# Mutating a minibinder against a ketosteroid isomerase-like protein

The target is a ketosteroid isomerase-like protein from Arcicella, possibly one domain of it.

Target sequence: MKTLLILGTILLGTITMSQAQTDDEAKVAAAVETFRKAVVDADKATLEKILDDDLSYGHSGGSLEGKAHLIETLMNGDSDFKTMDLTEQTIKIFGNTAIVRHKLYAETNNRNVPATVKLGILLVFQKTKKEWKLIARQAVKI

Starting binder: SNSDRLPTKKEKKELIKLLKKLIKKIEEDLKDPDFPKEKRKRKKKLLKIAKEVLKKVEKSGDPKEIKEFRDMFYELFNEVYDFT

This is the structural model for those sequences.
Amino acid sequence: MKTLLILGTILLGTITMSQAQTDDEAKVAAAVETFRKAVVDADKATLEKILDDDLSYGHSGGSLEGKAHLIETLMNGDSDFKTMDLTEQTIKIFGNTAIVRHKLYAETNNRNVPATVKLGILLVFQKTKKEWKLIARQAVKI
Amino acid sequence: SNSDRLPTKKEKKELIKLLKKLIKKIEEDLKDPDFPKEKRKRKKKLLKIAKEVLKKVEKSGDPKEIKEFRDMFYELFNEVYDFT
């Protein structure tokens, strides 16, 4: 009787924690796709919503910029992703913080200069009032 | 894609303008006291390469050569500007 009750309690607790983490993983994956599409489409309104005001955005060459400057470079074509394919994505949830890693393959047209890029990406999302916003990004060339 | 076709005479003139702009950007970076010390050696090498490419573009009348130099300009551009 005690052993069966203990096993049932542990199993139920494990299922409940797995359900909550799976829900947050799905929400973060959707936020990643929202960000990906907004970058490709240069969608200012969506970028303003999905990016945290304190965003730290690291480019693959090591330069850093904030939210306003990132949006400006996407709007004026200094940074122009024609395509963006994300692969090998992992998501780890730590309460209201999410760590995302993926590989990014893109065709770019920065200032009308065509290129192909391969990047390893770190994204950090923070949950505020049930919304996951991007607070940090770092790219490295691979 | 635009990178696959041979450049016209007008596009050669534009490539020369773009190379001069790139060289100016590299020179500005090297003059900036805040530019990272550890990146200066590579940046000086890029400057030398960009100047050599510009000189060859200015002398060439062969569209195949101009296309090769345009492809080299694309690589130089993406190393100089950090947009991704």

All structures and binding effects described here are computed, not measured.

## K25A, K43M and V53T

With K25A, K43M and V53T, the binder's hold is predicted to tighten greatly. None of these positions had a steady target contact, but A25 in helix 1 and M43 in helix 2 now brush target R111. Binder D29 gains a salt bridge to that arginine, while binder L22 packs against it and L18 against target N112. Removing nearby lysines plausibly makes R111 easier to accommodate, though no single mutation can take the credit. This mutant becomes the parent sequence.

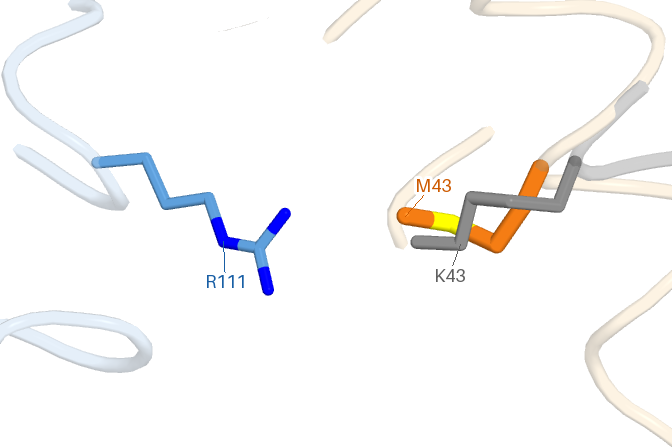
K43M beside target R111, with the old binder overlaid on the new pose: old side chain gray, new one orange, target residues blue. Dashes in these pictures mark polar contacts in a single prediction; the text goes by what most predictions agree on, which may be fewer bonds.

## N78L, D82H and F83Q

The model has N78L, D82H and F83Q sharply reducing binding. No reliable pose emerges. In the parent, D82 of the binder's C-terminal tail hydrogen-bonds to the target backbone from S60 to S63, and F83 rests on target T73 and S79. Histidine probably cannot replace a compact carboxylate there. The parent stays.

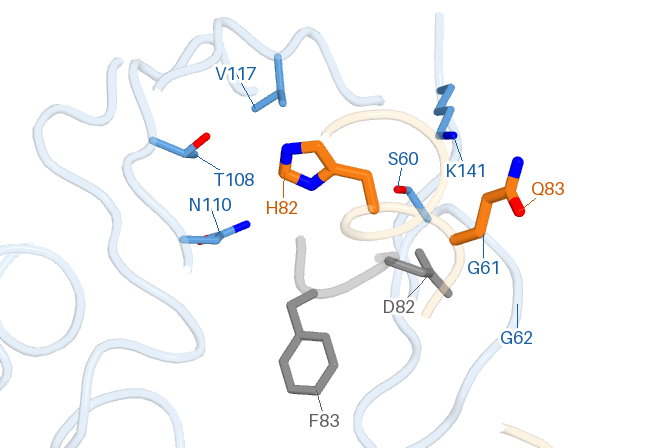
D82H and F83Q overlaid on the parent's pose, near target S60, G61, G62 and N110.

## K21Y, Y74M and D82L

At first glance, K21Y, Y74M and D82L hurt predicted binding badly. Again the binder cannot be placed with confidence. Leucine has no side-chain oxygens for the hydrogen bonds of D82, and helix 3 gives up the Y74 ring that lay on target V113 and P114. Either could matter, and the parent is kept.

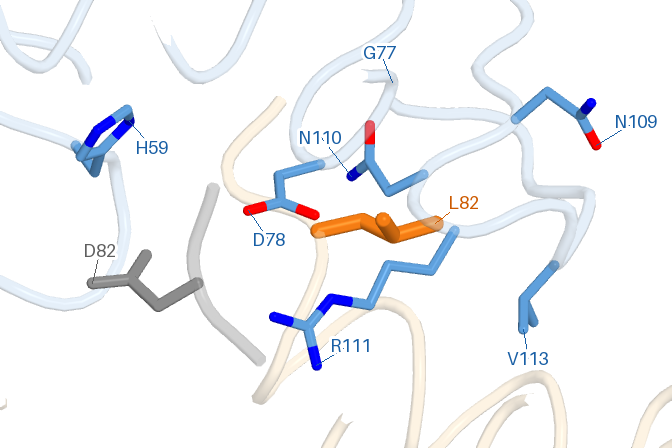
D82L overlaid on the parent's pose, with target H59, D78 and N110.

## L22F and R42E

For L22F and R42E, the prediction is a large loss of affinity. Binder F22 keeps target R111 and also reaches V113, but E42 in helix 2 loses the arginine's hydrogen bond to the backbone of target G61. Reversing the charge of a hydrogen-bond donor may outweigh the extra packing. Neither is kept.

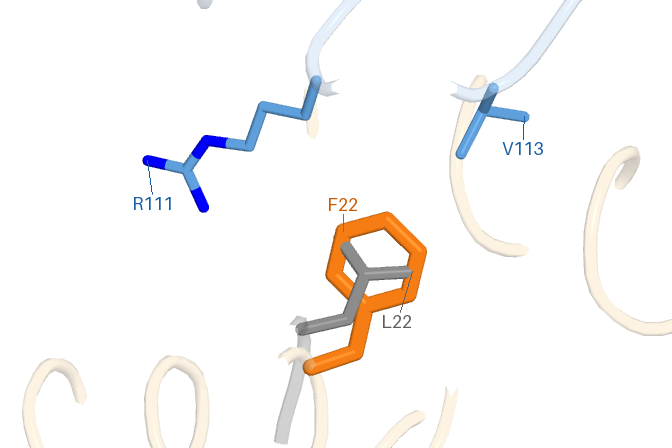
L22F beside target R111 and V113.

## F77Y and N78K

I read F77Y and N78K as a major loss for predicted binding. In helix 3, Y77 retains target V113 but trades N110 for R111, while K78 only grazes target A115, where asparagine packed. Binder Y81 also lets go of target D78 and N110. The added hydroxyl and charge may unsettle this face, so the parent stands.

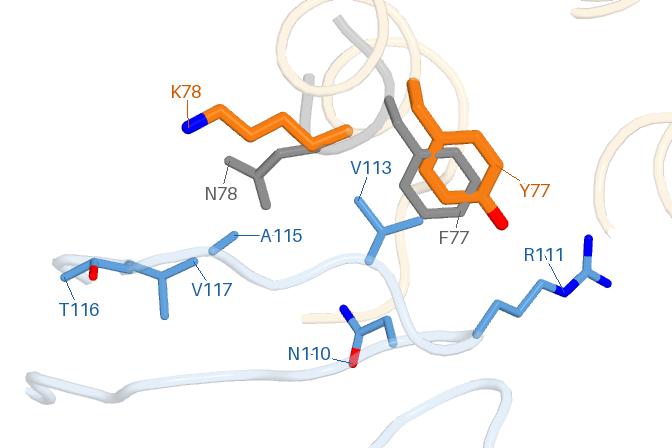
F77Y and N78K against target N110, R111, V113 and A115.

## L18N, N78M and D82T

The L18N, N78M and D82T changes seem to hurt severely in the model. There is no trustworthy pose to inspect. Binder L18 had packed on target N112, and N78 on A115. Threonine is polar, but probably cannot stand in for the charged D82 along the target backbone. The mutant is dropped.

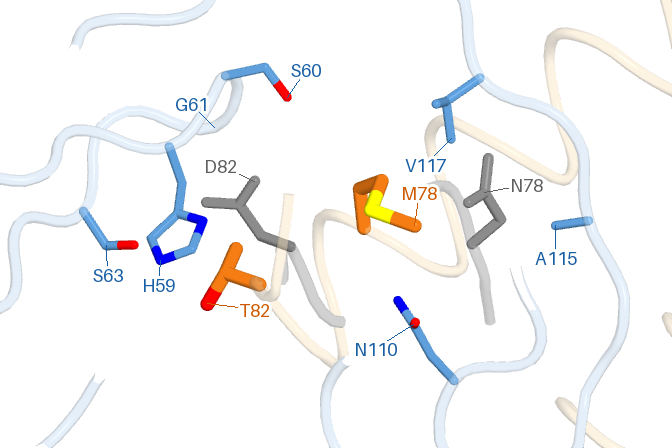
D82T and N78M with target H59, S60, G61, S63 and A115.

## L22Y, A25I and F83Y

Once L22Y, A25I and F83Y are present, the hold is expected to loosen greatly. Binder Y22 adds a hydrogen bond to the backbone of target R111, I25 still grazes that residue, and Y83 spreads over target D78, S79, N110 and R111. However, binder L18, F77 and N78 each lose a packing partner, perhaps displaced by the added bulk. The parent remains.

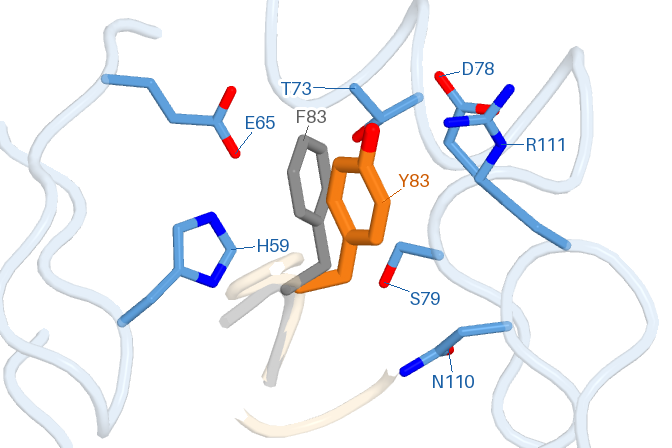
F83Y among target D78, S79, N110 and R111.

## E79N and D82V

According to the model, E79N and D82V decrease binding. Binder position 79 hardly meets target K141 either way. V82 still packs on target G61, but the aspartate's hydrogen bonds along S60 to S63 are gone, which likely explains the decline. The pose survives and the penalty is milder than in the earlier D82 mutants, but the parent is retained.

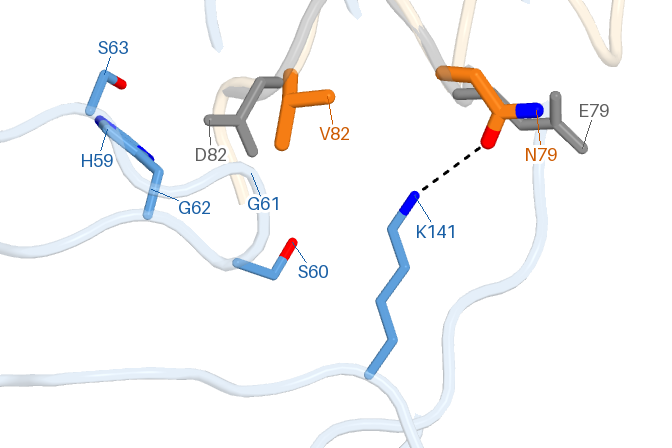
D82V and E79N with target H59 through S63 and K141.

## R42K and F83L

On a quick look, R42K and F83L do heavy damage to predicted binding. No convincing pose is found. Lysine keeps the charge of binder R42 but may not reproduce its bond to target G61, and branched leucine may fit poorly where F83 lay on target T73 and S79. Both are discarded.

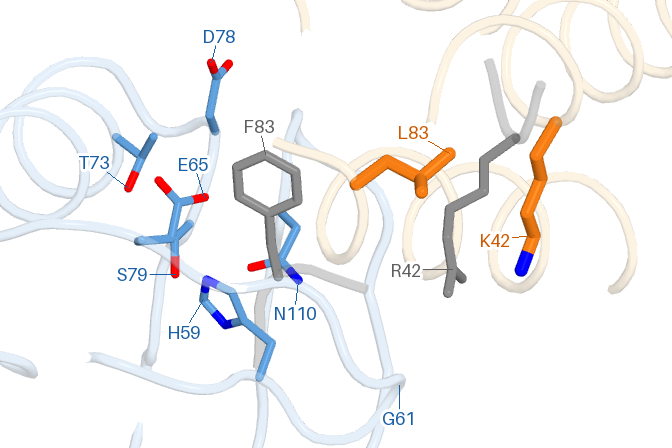
F83L and R42K overlaid on the parent's pose, near target G61, T73 and S79.

## L18F, D29R and F77N

The computed outcome of L18F, D29R and F77N is a steep fall in affinity. Binder R29 loses the salt bridge to target R111, and F18 moves from target N112 to P114. N77 gains a hydrogen bond to the backbone of target V113, apparently poor compensation for a ring and a charge pair. The parent is unchanged.

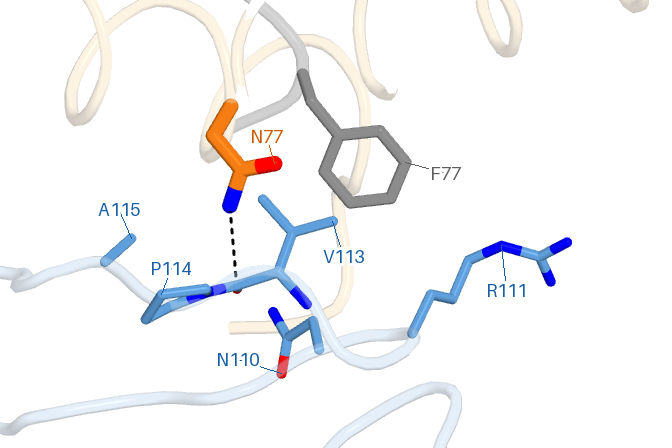
F77N beside target V113, P114 and A115.

## A25R and Y74E

To my eye, A25R and Y74E are a big loss for modelled binding. Binder R25 brings a positive charge close to target R111, which loses its contacts with binder D29 and L22, consistent with repulsion. E74 packs on target A115 instead of covering the nonpolar V113 and P114. Neither goes forward.

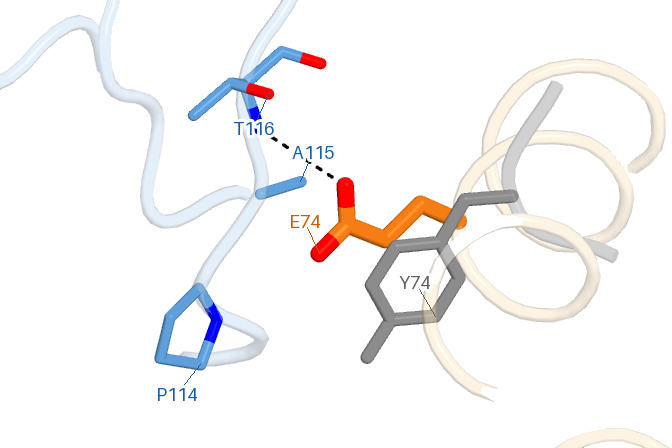
Y74E near target P114, A115 and T116, with the old binder overlaid on the new pose.

## F83I and T84Y

The F83I and T84Y changes appear to weaken predicted binding drastically. The pose becomes uncertain. T84, the binder's last residue, had bonded through its backbone to target H59 and R137, hydrogen-bonded to S60 and packed on target F81. Tyrosine may be too large there, though the branched I83 could also be responsible. The parent stays.

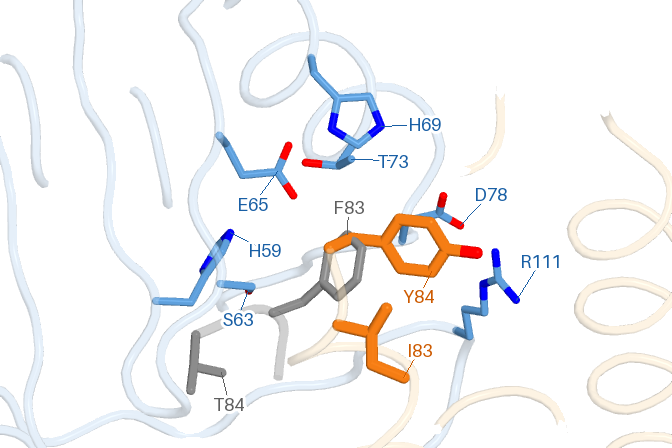
T84Y and F83I overlaid on the parent's pose, near target H59, T73 and D78.

## F77L and F83Y

Given F77L and F83Y, the predicted hold slackens considerably. Binder L77 keeps only target V113, and Y83 again spans target D78, S79, N110 and R111. The whole pose shifts, taking binder L18 off target N112 and L22 off R111. A smaller side chain at 77 may seat the helices less well. The mutant is set aside.

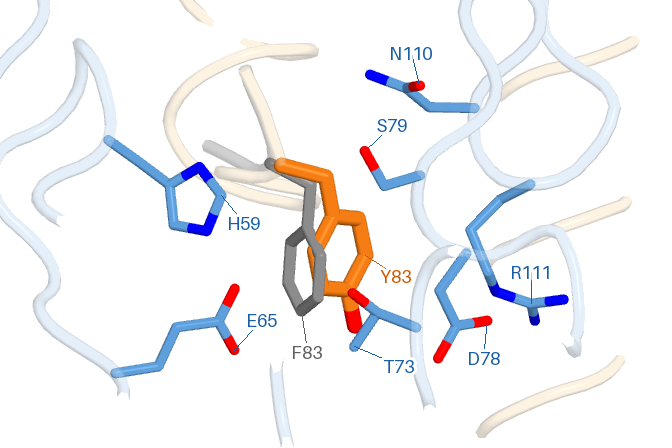
F83Y with target T73, D78, S79, N110 and R111.

## K21R, E79K and F83M

In the model, K21R, E79K and F83M leave binding about the same. Binder positions 21 and 79 remain at the fringe, near target N112 and K141 respectively. M83 preserves the packing on target T73 and S79 and the backbone bond to S79, and adds H59. A flexible, unbranched hydrophobe evidently can substitute for the ring. Without a gain, the parent is kept.

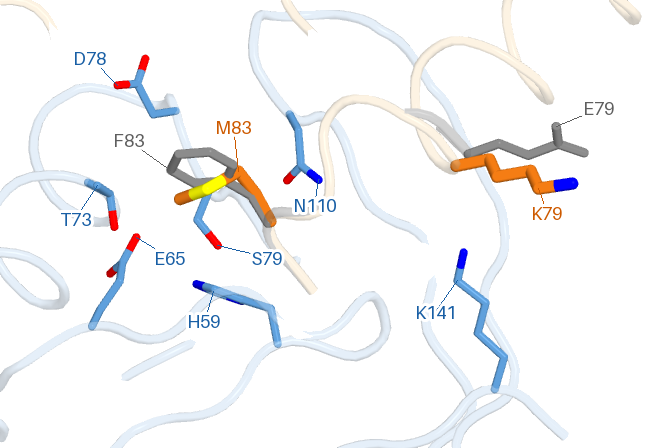
F83M and E79K with target H59, T73, S79 and K141.

## R42H, F77M and T84P

A first pass suggests R42H, F77M and T84P greatly harm predicted binding. The model settles on no dependable pose. Proline removes the backbone NH at binder 84 and constrains a tail that bonded to target H59, S60 and R137. With the binder's R42 and F77 also replaced, the cause cannot be isolated. None is retained.

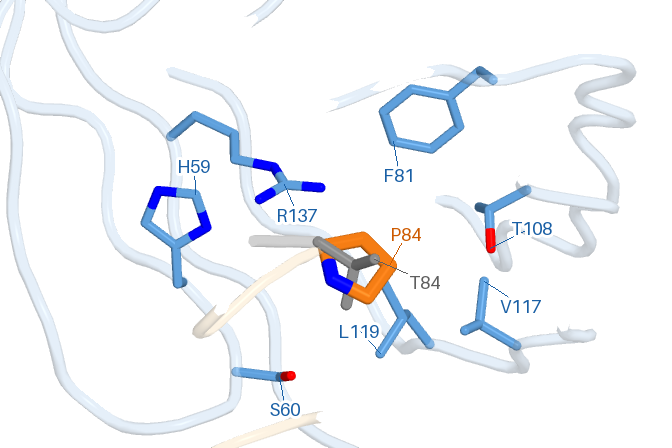
T84P among target H59, S60, F81 and R137.

## K37E and F69L

For K37E and F69L, the predicted result is a gain of affinity. Neither binder position, in helices 2 and 3 respectively, has a steady target contact before or after. Elsewhere, binder L22 gains target V113, F77 trades N110 for R111, and the F83 backbone bonds to H59, while binder N78 leaves target A115. The effect is presumably indirect, and the contacts do not explain it. This becomes the parent sequence.

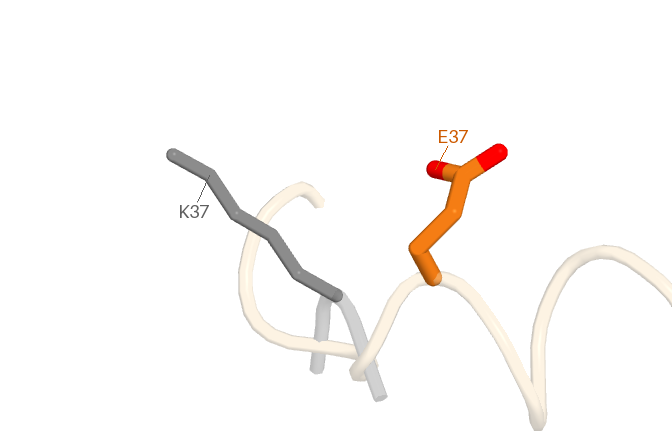
K37E, with the old binder overlaid on the new pose and no target residue close enough to draw.

## L18I and T84V

As I see it, L18I and T84V are a substantial loss for predicted binding. Binder I18 only skims target N112, where leucine packed. V84 keeps the backbone bonds to target H59 and R137 and the packing on F81, even adding L119. Poorer packing at 18 or the missing hydroxyl may contribute, but such small contact changes hardly explain the drop. The parent stands.

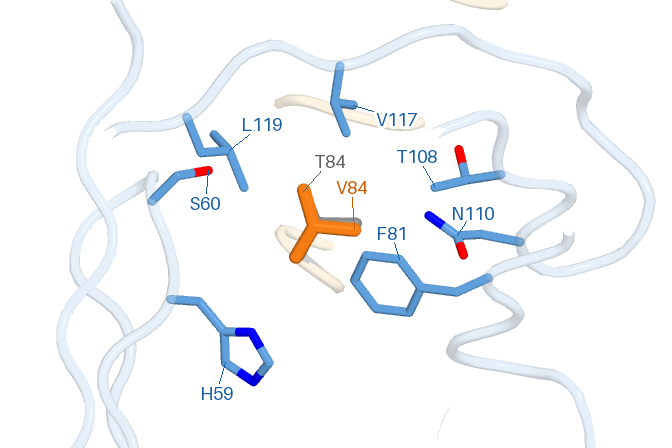
T84V with target H59, F81 and L119.

## What this target wants from a binder

The best design carries K25A, K37E, K43M, V53T and F69L. It has a confidently modelled interface and is predicted to bind far better than the start.

Final binder: SNSDRLPTKKEKKELIKLLKKLIKAIEEDLKDPDFPEEKRKRMKKLLKIAKETLKKVEKSGDPKEIKELRDMFYELFNEVYDFT

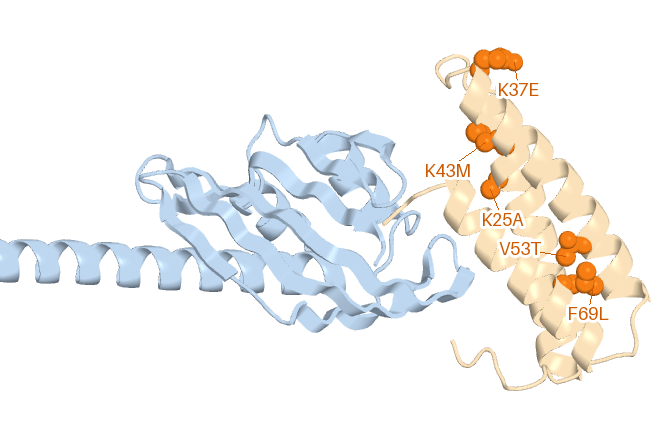
The final complex, with the target pale blue, the binder pale orange and side chains that differ from the start as orange spheres.

The predictions favor a binder that holds two regions. In the first, the binder's tail lies along target H59 to S63. It needs aspartate at 82 for hydrogen bonds to that stretch, phenylalanine or possibly methionine at 83 against target S79, and threonine at 84, whose backbone meets target H59 and R137. Nearby, arginine is preferred at binder 42.

The second region is target N110 to P114. Here the models favor binder leucines at 18 and 22, the rings of Y74, F77 and Y81, and D29 paired with target R111, with small, uncharged alanine at binder 25.

They argue against positive charge near target R111, larger rings in place of those leucines, and replacing D82, F77 or T84. Because every mutant combines changes, these preferences are inferences. Both predicted gains came from positions with no steady target contact beforehand, which favors preserving the anchors and varying the residues around and behind them.